Q: What surface of the target does the binder cover?

A: A patch of helices and neighboring loops, with hydrophobic side chains flanked by charged ones, on a bacterial EndoU nuclease domain-containing protein from Bacillota. The binder is a nanobody. Its structures and all changes in binding are computed, and nothing here is measured.

Q: I have the sequences, each numbered straight along its chain rather than by an antibody scheme.

Target: MLKILRIALKHILEGEINKRGKAVGFHYEGFPTTKGSVIEGTKSIPDDLGVYTGKVEVSGIPKISNGGQSTFFPGNWTSQDVVDAINEAYVNKTFVRGNTYIGTLSTGMKIEMFIDQCGNIISAYPKF

Starting nanobody: EVQLVESGGGLVQAGGSLRLSCVASGITLKSSVIAWYRQPPGNERDWVATIFLGLEFLADSVKGRFTVSRDNAKNTLYLQMNSLEPEDTATYYCWDSNKGIWGQGTLVTVSS

Here is the predicted structure of the unmutated complex.
């Protein structure tokens, strides 16, 4: 369980610059990092489950995909809560298309995941 | 009651090495996100290193020079600092993200 998520942890917790120079990832603000940040003034009001959006930079490079936005796990969660939520969603996942899966937590939160052919989570983030 | 106690700081010449320790009590390091921060004189605290789920996370300024590790049996977090530079001079702190608790700090001075 944790092994299949370890590949994605830096992507989710810090964000990355991929091989093409694009900012990707960063879906949780509560983990120490110098890479991912939310652009001031762009955070949405969290929903009932604490999920919000914001425009993202990774290492000073603005994200372009998804209108520059990431969807974030709740700010009052611990990093372990994020990992536990993704693992729960993985156990409950249903296929959507391509490499995309969605799991629903007991709380009703939806988590969208990209899962490679080896079964490893590539990315995971809350979905409204 | 959660306490974090740092040790191992001191005076070292540039190019030297030090190993800092952070001993935790009242908390199990295995289940926590514990990080090293440093506060250079007259500056804000900066994140340095974290170990989480067996993965090492490092600030860009220390990659290749510092490593972080954990000994669960001793409930101790380590920061191995190699190739020290005068810019590494700071008070080094442990921080527990779950409880928001800081240690007292240990001073590292790197002379040129």

How do they meet?

A: The nanobody's CDR2 lies against the target's helical residues Arg6, Leu9, Lys10, Leu13, Glu14, Ser79 and Val83. CDR1, CDR2 and framework residues meet the target loop running from Phe31 to Lys35. Each round mutates the parent sequence, meaning the best design so far.

Q: Is N98D worth synthesizing if my goal is tighter binding?

A: No, it is predicted to bind far worse. Asn98 in CDR3 only grazes the target's Thr78, yet with aspartate there the nanobody finds no reliable placement. So slight a contact doesn't explain the loss.

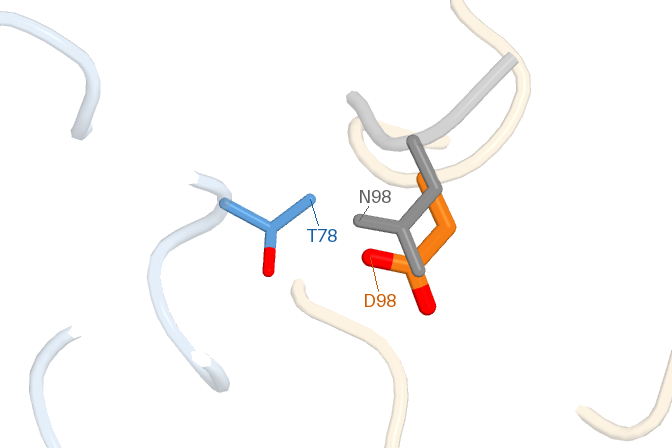
N98D overlaid on the parent's pose near Thr78, with the old side chain gray, the new one orange and target residues blue. Dashes in these pictures mark polar contacts in a single prediction; a bond that most other predictions lack is treated as absent in the text.

Q: For binding, is L53P an upgrade or a downgrade?

A: A large predicted downgrade, with no dependable binding mode. Leu53 in CDR2 rests against the target's Leu2 and Val83, and its backbone hydrogen-bonds to Arg6. Proline has less reach and constrains the backbone, which may distort the loop.

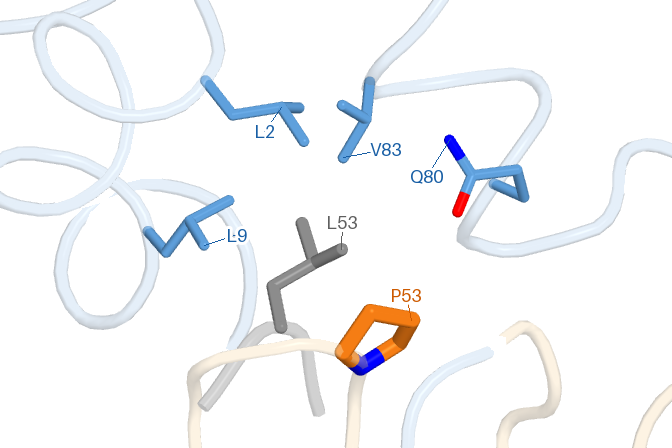
L53P overlaid on the parent's pose, with target Leu2, Leu9 and Val83.

Q: Does L55T lose affinity?

A: No, predicted affinity is about preserved. Leu55 in CDR2 touches the target's Arg6 and Leu9, whereas threonine touches Lys10, and Leu53 loses its backbone bond to Arg6. The position seems to tolerate a smaller residue, but the parent keeps leucine.

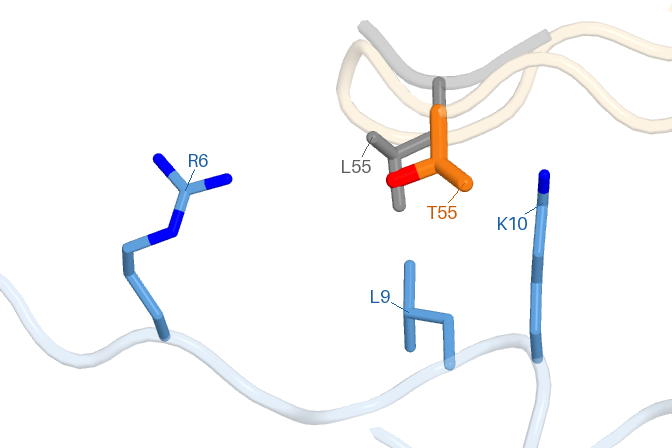
L55T with target Arg6, Leu9 and Lys10.

Q: Would F52L/L53F/G54A be worth making?

A: No, the prediction is much weaker binding, with no settled placement. In the parent's CDR2, Phe52 nestles among the target's Leu13, Phe31, Ser79 and Val83, Leu53 meets Leu2 and Val83, and Gly54 brushes Arg6. Reshaping this stretch may spoil the fit, though no single mutation can be blamed.

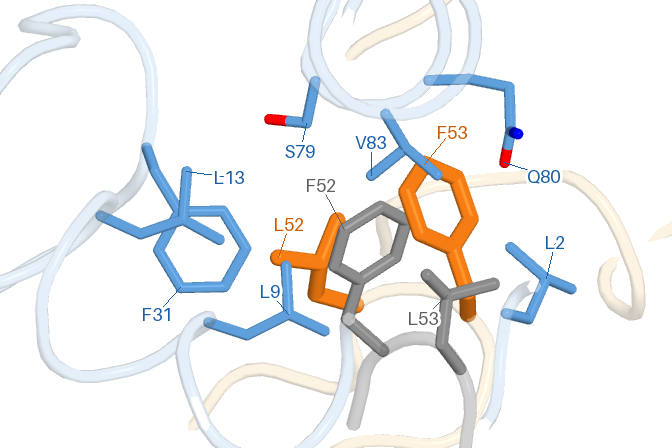
F52L and L53F overlaid on the parent's pose, with target Leu2, Leu13, Phe31 and Val83.

Q: Is F52M a step up or down?

A: A long step down in predicted binding, leaving no credible complex. Methionine is hydrophobic but flexible, and probably cannot fill the space between the target's Leu13, Phe31 and Val83 as a flat, rigid ring does.

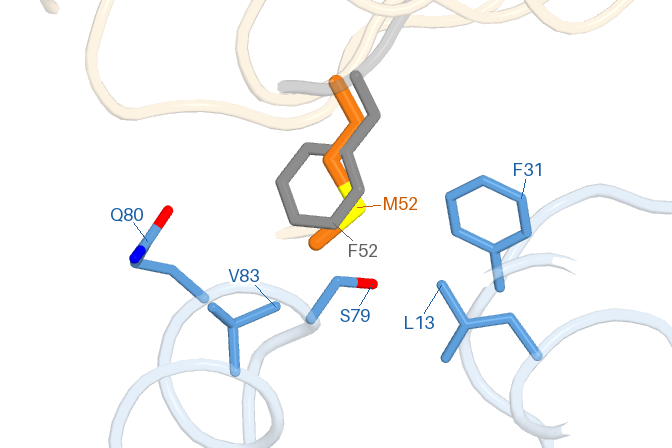
F52M with target Leu13, Phe31, Ser79 and Val83.

Q: Does T50G/F52Q/L55W give up affinity?

A: Yes, a great deal is predicted to go, and the binding mode becomes uncertain. Glycine removes the CDR2 side chain touching the target's Phe31, glutamine puts a polar group in Phe52's hydrophobic site, and tryptophan adds bulk near Arg6 and Leu9. Any of these could contribute.

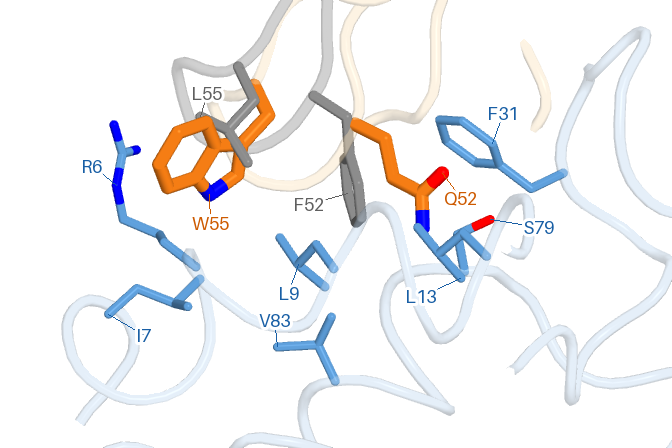
F52Q and L55W overlaid on the parent's pose, with target Arg6, Leu9, Leu13 and Phe31.

Q: Does T50D/F52E/L55N merit synthesis?

A: No, it is expected to bind far worse, and no convincing complex forms. Acids replace two residues that lie against the target's Phe31, and asparagine replaces the leucine beside Leu9. Burying charge on a hydrophobic surface is a plausible cost, but the effects can't be separated.

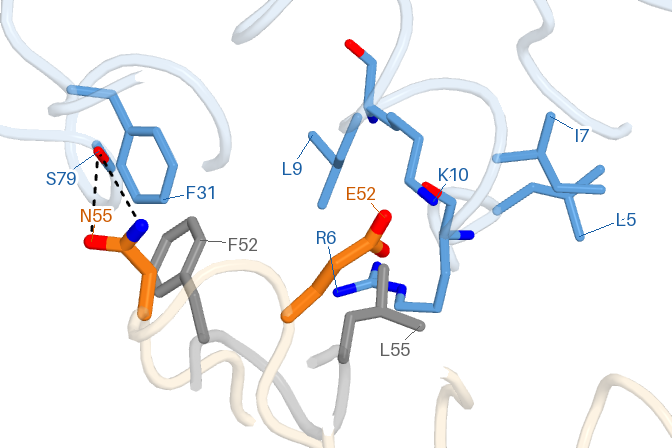
F52E and L55N with target Arg6, Leu9, Lys10 and Phe31.

Q: Upgrade or downgrade for F52Y?

A: A large downgrade in the prediction, without a trustworthy placement. Tyrosine keeps the ring and adds only a hydroxyl. The site formed by the target's Leu13, Phe31, Ser79 and Val83 may lack either room or a partner for that group.

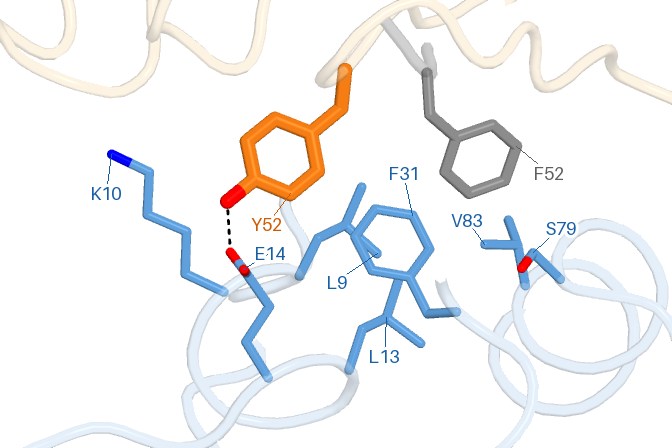
F52Y with target Leu13, Glu14, Phe31 and Val83.

Q: Is affinity lost with F52R?

A: Yes, predicted affinity falls sharply, and the nanobody has no clear position. Arginine brings a long, charged side chain to where phenylalanine meets the target's Leu13, Phe31 and Val83, surroundings that probably compensate poorly for the water it must shed.

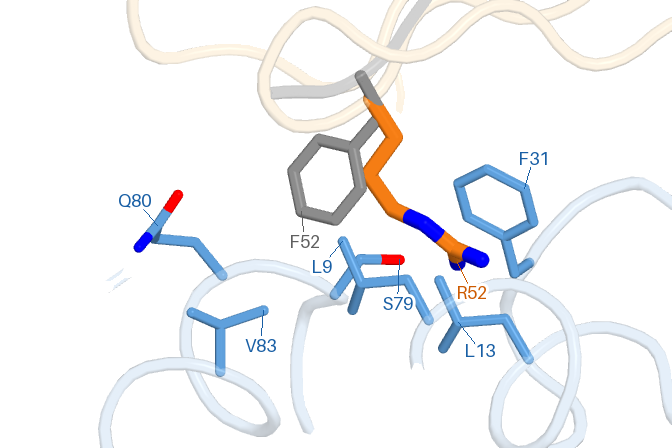
F52R overlaid on the parent's pose, with target Leu13, Phe31 and Val83.

Q: Is F57S worth synthesizing?

A: Yes, likely worth it, since predicted binding improves. Phe57 in CDR2 leans on the target's Lys10, Glu14 and Phe31, while serine hydrogen-bonds to Glu14, a natural partner for a hydroxyl.

The interface shifts too. The nanobody's Thr50 gains a hydrogen bond to the backbone of the target's Pro32, Leu55 reaches Phe31, and Leu58's backbone bonds to Lys35. The backbone bonds from Leu53 to Arg6 and from Glu56 to Lys10 disappear. Removing the ring may let CDR2 settle toward the target loop. This variant becomes the parent sequence.

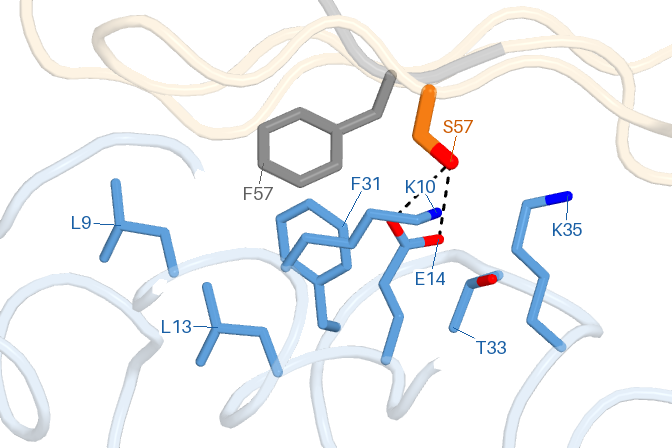
F57S with target Lys10, Glu14, Phe31 and Lys35.

Q: Is S31T/G54D/N98D an upgrade or a downgrade?

A: A predicted upgrade, and all three mutations carry forward. Thr31 in CDR1 skims the target's Gln80, as serine does. Asp54 lightly touches Leu9, where glycine has no lasting contact. Asp98 keeps asparagine's contact with Thr78 and adds a hydrogen bond to Ser79's backbone, while neighboring Ser97 gains one to the backbone of the target's Gly30.

No mutation can take sole credit. N98D alone fares badly in the starting design, so its effect may depend on Ser57 or on its two companions.

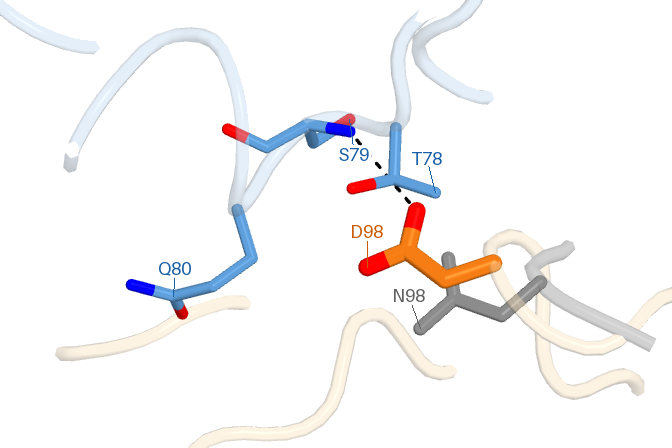
N98D with target Thr78, Ser79 and Gln80.

Q: Does V33N lose affinity?

A: Yes, affinity is predicted to drop. Val33 in CDR1 lies against the target's Phe31 and Pro32. Asparagine keeps those contacts and hydrogen-bonds to Ser79 and the Gly30 backbone, while the nanobody's Ser97 loses its bond to Gly30. The new bonds may not repay the cost of burying an amide. The parent stands.

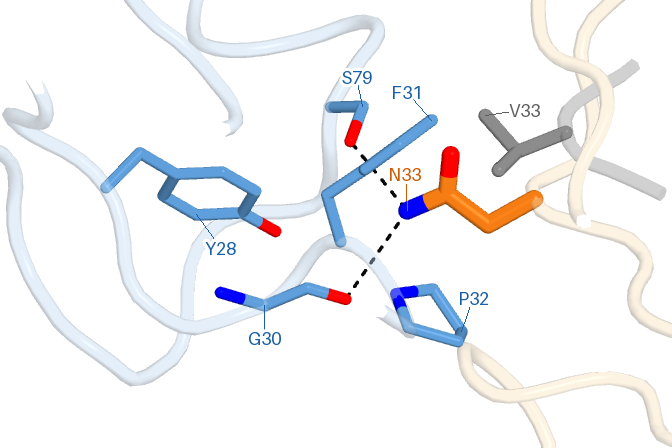
V33N with target Gly30, Phe31, Pro32 and Ser79.

Q: Should I make T28N/S32T/V33N for tighter binding?

A: No, it is modelled as binding far worse. CDR1 positions 28 and 32 make no sustained contact before or after. Asn33 bonds to the target's Gly30 and Ser79 but gives up valine's contacts with Phe31 and Pro32. Although the nanobody's Ser57 now touches Phe31, Trp47 loses its hydrogen bond to Pro32's backbone, Leu58 its backbone bond to Lys35, and Asp60 its salt bridge with Lys35. The grip on that loop appears to loosen, beyond what V33N does alone.

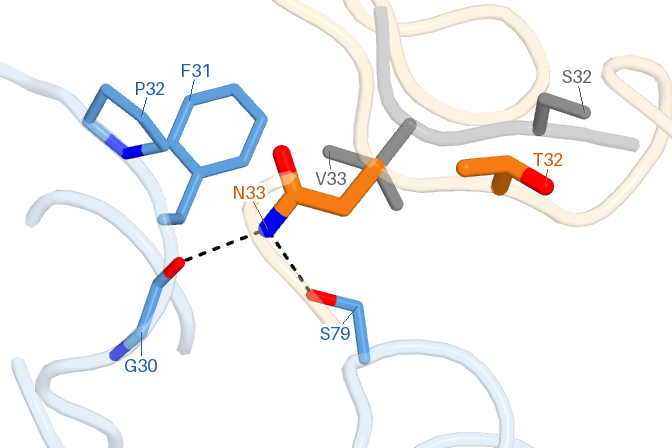
V33N and S32T with target Gly30, Phe31, Pro32 and Ser79.

Q: Does K30S move binding up or down?

A: Neither; the prediction is a sideways move. This CDR1 position stays clear of the target as lysine or serine. The bond from the nanobody's Ser97 to the target's Gly30 goes, with little apparent effect. The parent keeps lysine.

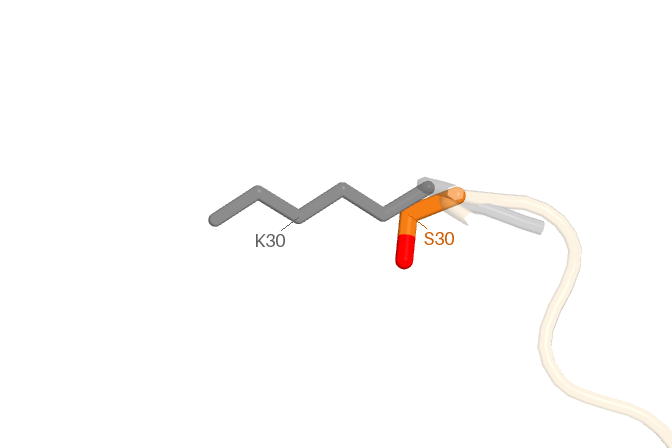
K30S, with no target residue near enough to draw.

Q: Does V33A cost affinity?

A: No, it gains predicted affinity and becomes the parent sequence. Alanine keeps valine's contact with the target's Phe31 but leaves Pro32. The nanobody's Thr31 now rests more fully against Gln80, and Ser97 loses its bond to Gly30. Given the asparagine result, a small nonpolar group seems to suit this spot, perhaps by letting CDR1 sit closer.

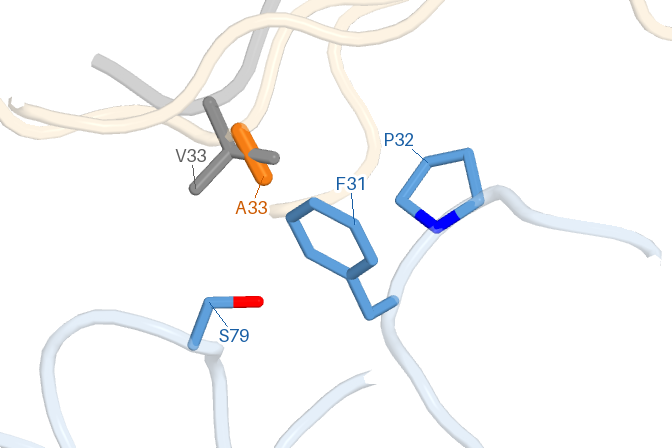
V33A with target Phe31, Pro32 and Ser79.

Q: Is L53I worth a synthesis?

A: Probably not; predicted binding looks unchanged. Leucine and isoleucine both lie against the target's Leu9 and Val83, so either branched hydrophobic shape seems adequate. Leucine stays.

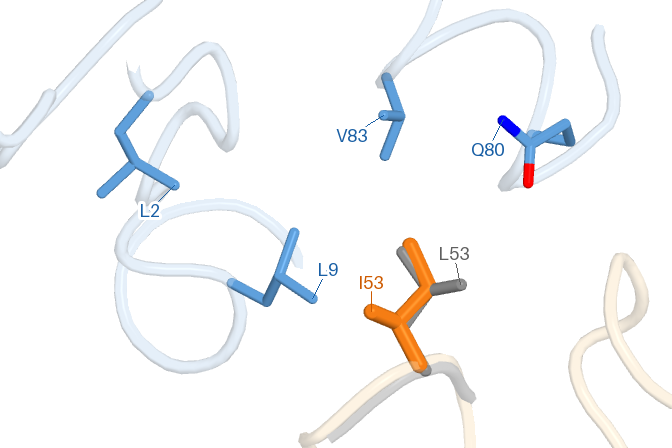
L53I with target Leu9, Gln80 and Val83.

Q: Which way does S57L go?

A: It is a large predicted downgrade, with no reliable binding mode. Leucine cannot make serine's hydrogen bond to the target's Glu14, and probably brings unwelcome hydrophobic bulk beside that charge.

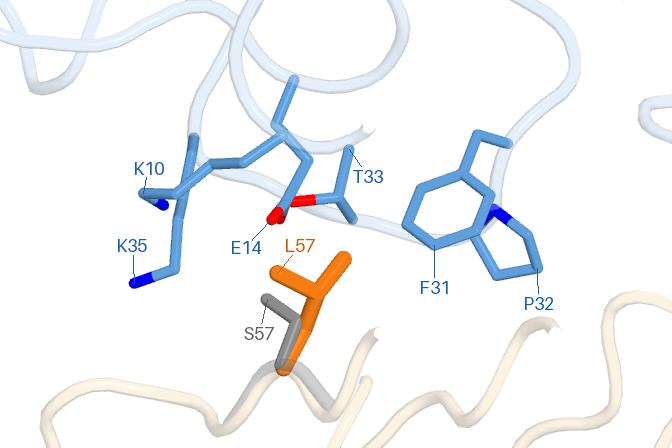
S57L overlaid on the parent's pose, with target Lys10, Glu14 and Phe31.

Q: Does F52I lose affinity?

A: Yes, the computed loss is large, and the placement is unresolved. Phe52 in this parent contacts the target's Leu13, Phe31, Ser79, Gln80 and Val83. Isoleucine is shorter and branches near the backbone, so it probably cannot span them.

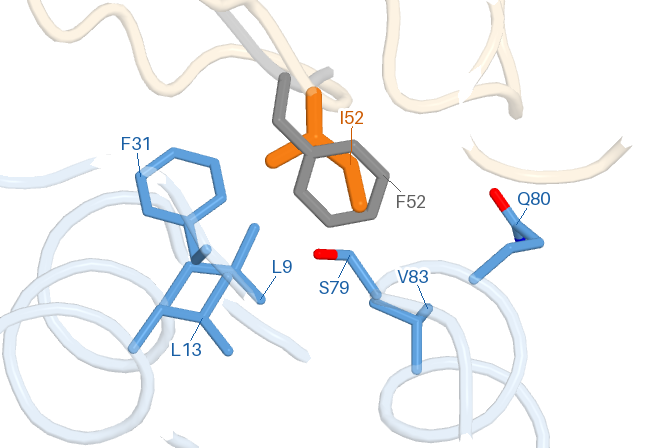
F52I with target Leu13, Phe31, Gln80 and Val83.

Q: Is S57Y worth making?

A: No, it is predicted to bind far worse. Tyrosine presses against the target's Glu14 and Phe31, but the hydrogen bond to Glu14 is gone. The nanobody's Ala33 gains contact with Pro32, while Leu53 leaves Leu9 and Leu55 leaves Lys10 and Phe31. The ring seems to displace its CDR2 neighbors.

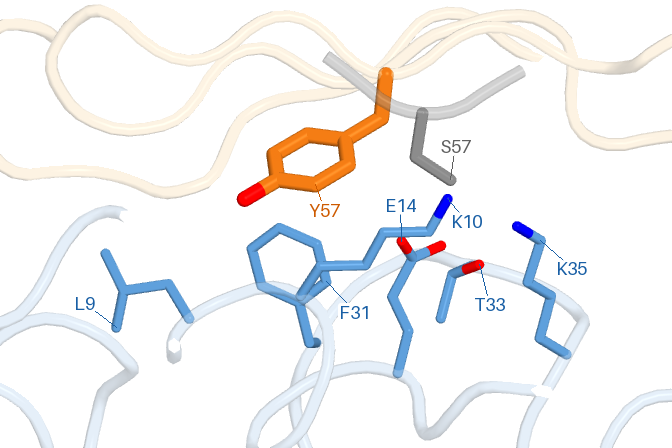
S57Y with target Leu9, Lys10, Glu14 and Phe31.

Q: Which design is best overall?

A: The one carrying S31T/V33A/G54D/F57S/N98D. It is predicted to bind far better than the start, with a confidently modelled interface.

Final nanobody: EVQLVESGGGLVQAGGSLRLSCVASGITLKTSAIAWYRQPPGNERDWVATIFLDLESLADSVKGRFTVSRDNAKNTLYLQMNSLEPEDTATYYCWDSDKGIWGQGTLVTVSS

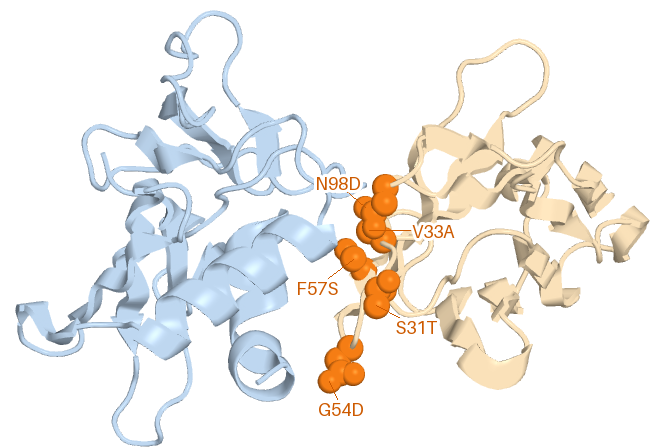
The final complex, with the target pale blue, the nanobody pale orange and side chains that differ from the start as orange spheres.

Q: What does this target want from a binder?

A: The predictions favor phenylalanine at nanobody position 52, set among the target's Leu13, Phe31, Ser79, Gln80 and Val83. Beside it, leucine or isoleucine at 53 covers Leu9 and Val83, and Leu55 meets Leu9, Lys10 and Phe31, though threonine is tolerated there in the starting design. Small residues are favored at two places: serine at 57, bonding to Glu14, and alanine at 33, against Phe31.

The target's Pro32 is surrounded by the nanobody's Ala35, Tyr37, Trp47, Thr50, Trp95 and Ser97, with Trp47 and Thr50 bonding to its backbone. The target's Lys35 is held by Leu58's backbone and a salt bridge from Asp60. Thr31 and Asp98 meet the target's Gln80 and Thr78, but they and Asp54 are supported only as a group.

The predictions argue against replacing Phe52, even conservatively, and against proline at 53, asparagine at 33, bulky side chains at 57, and Asp98 alone in the starting design.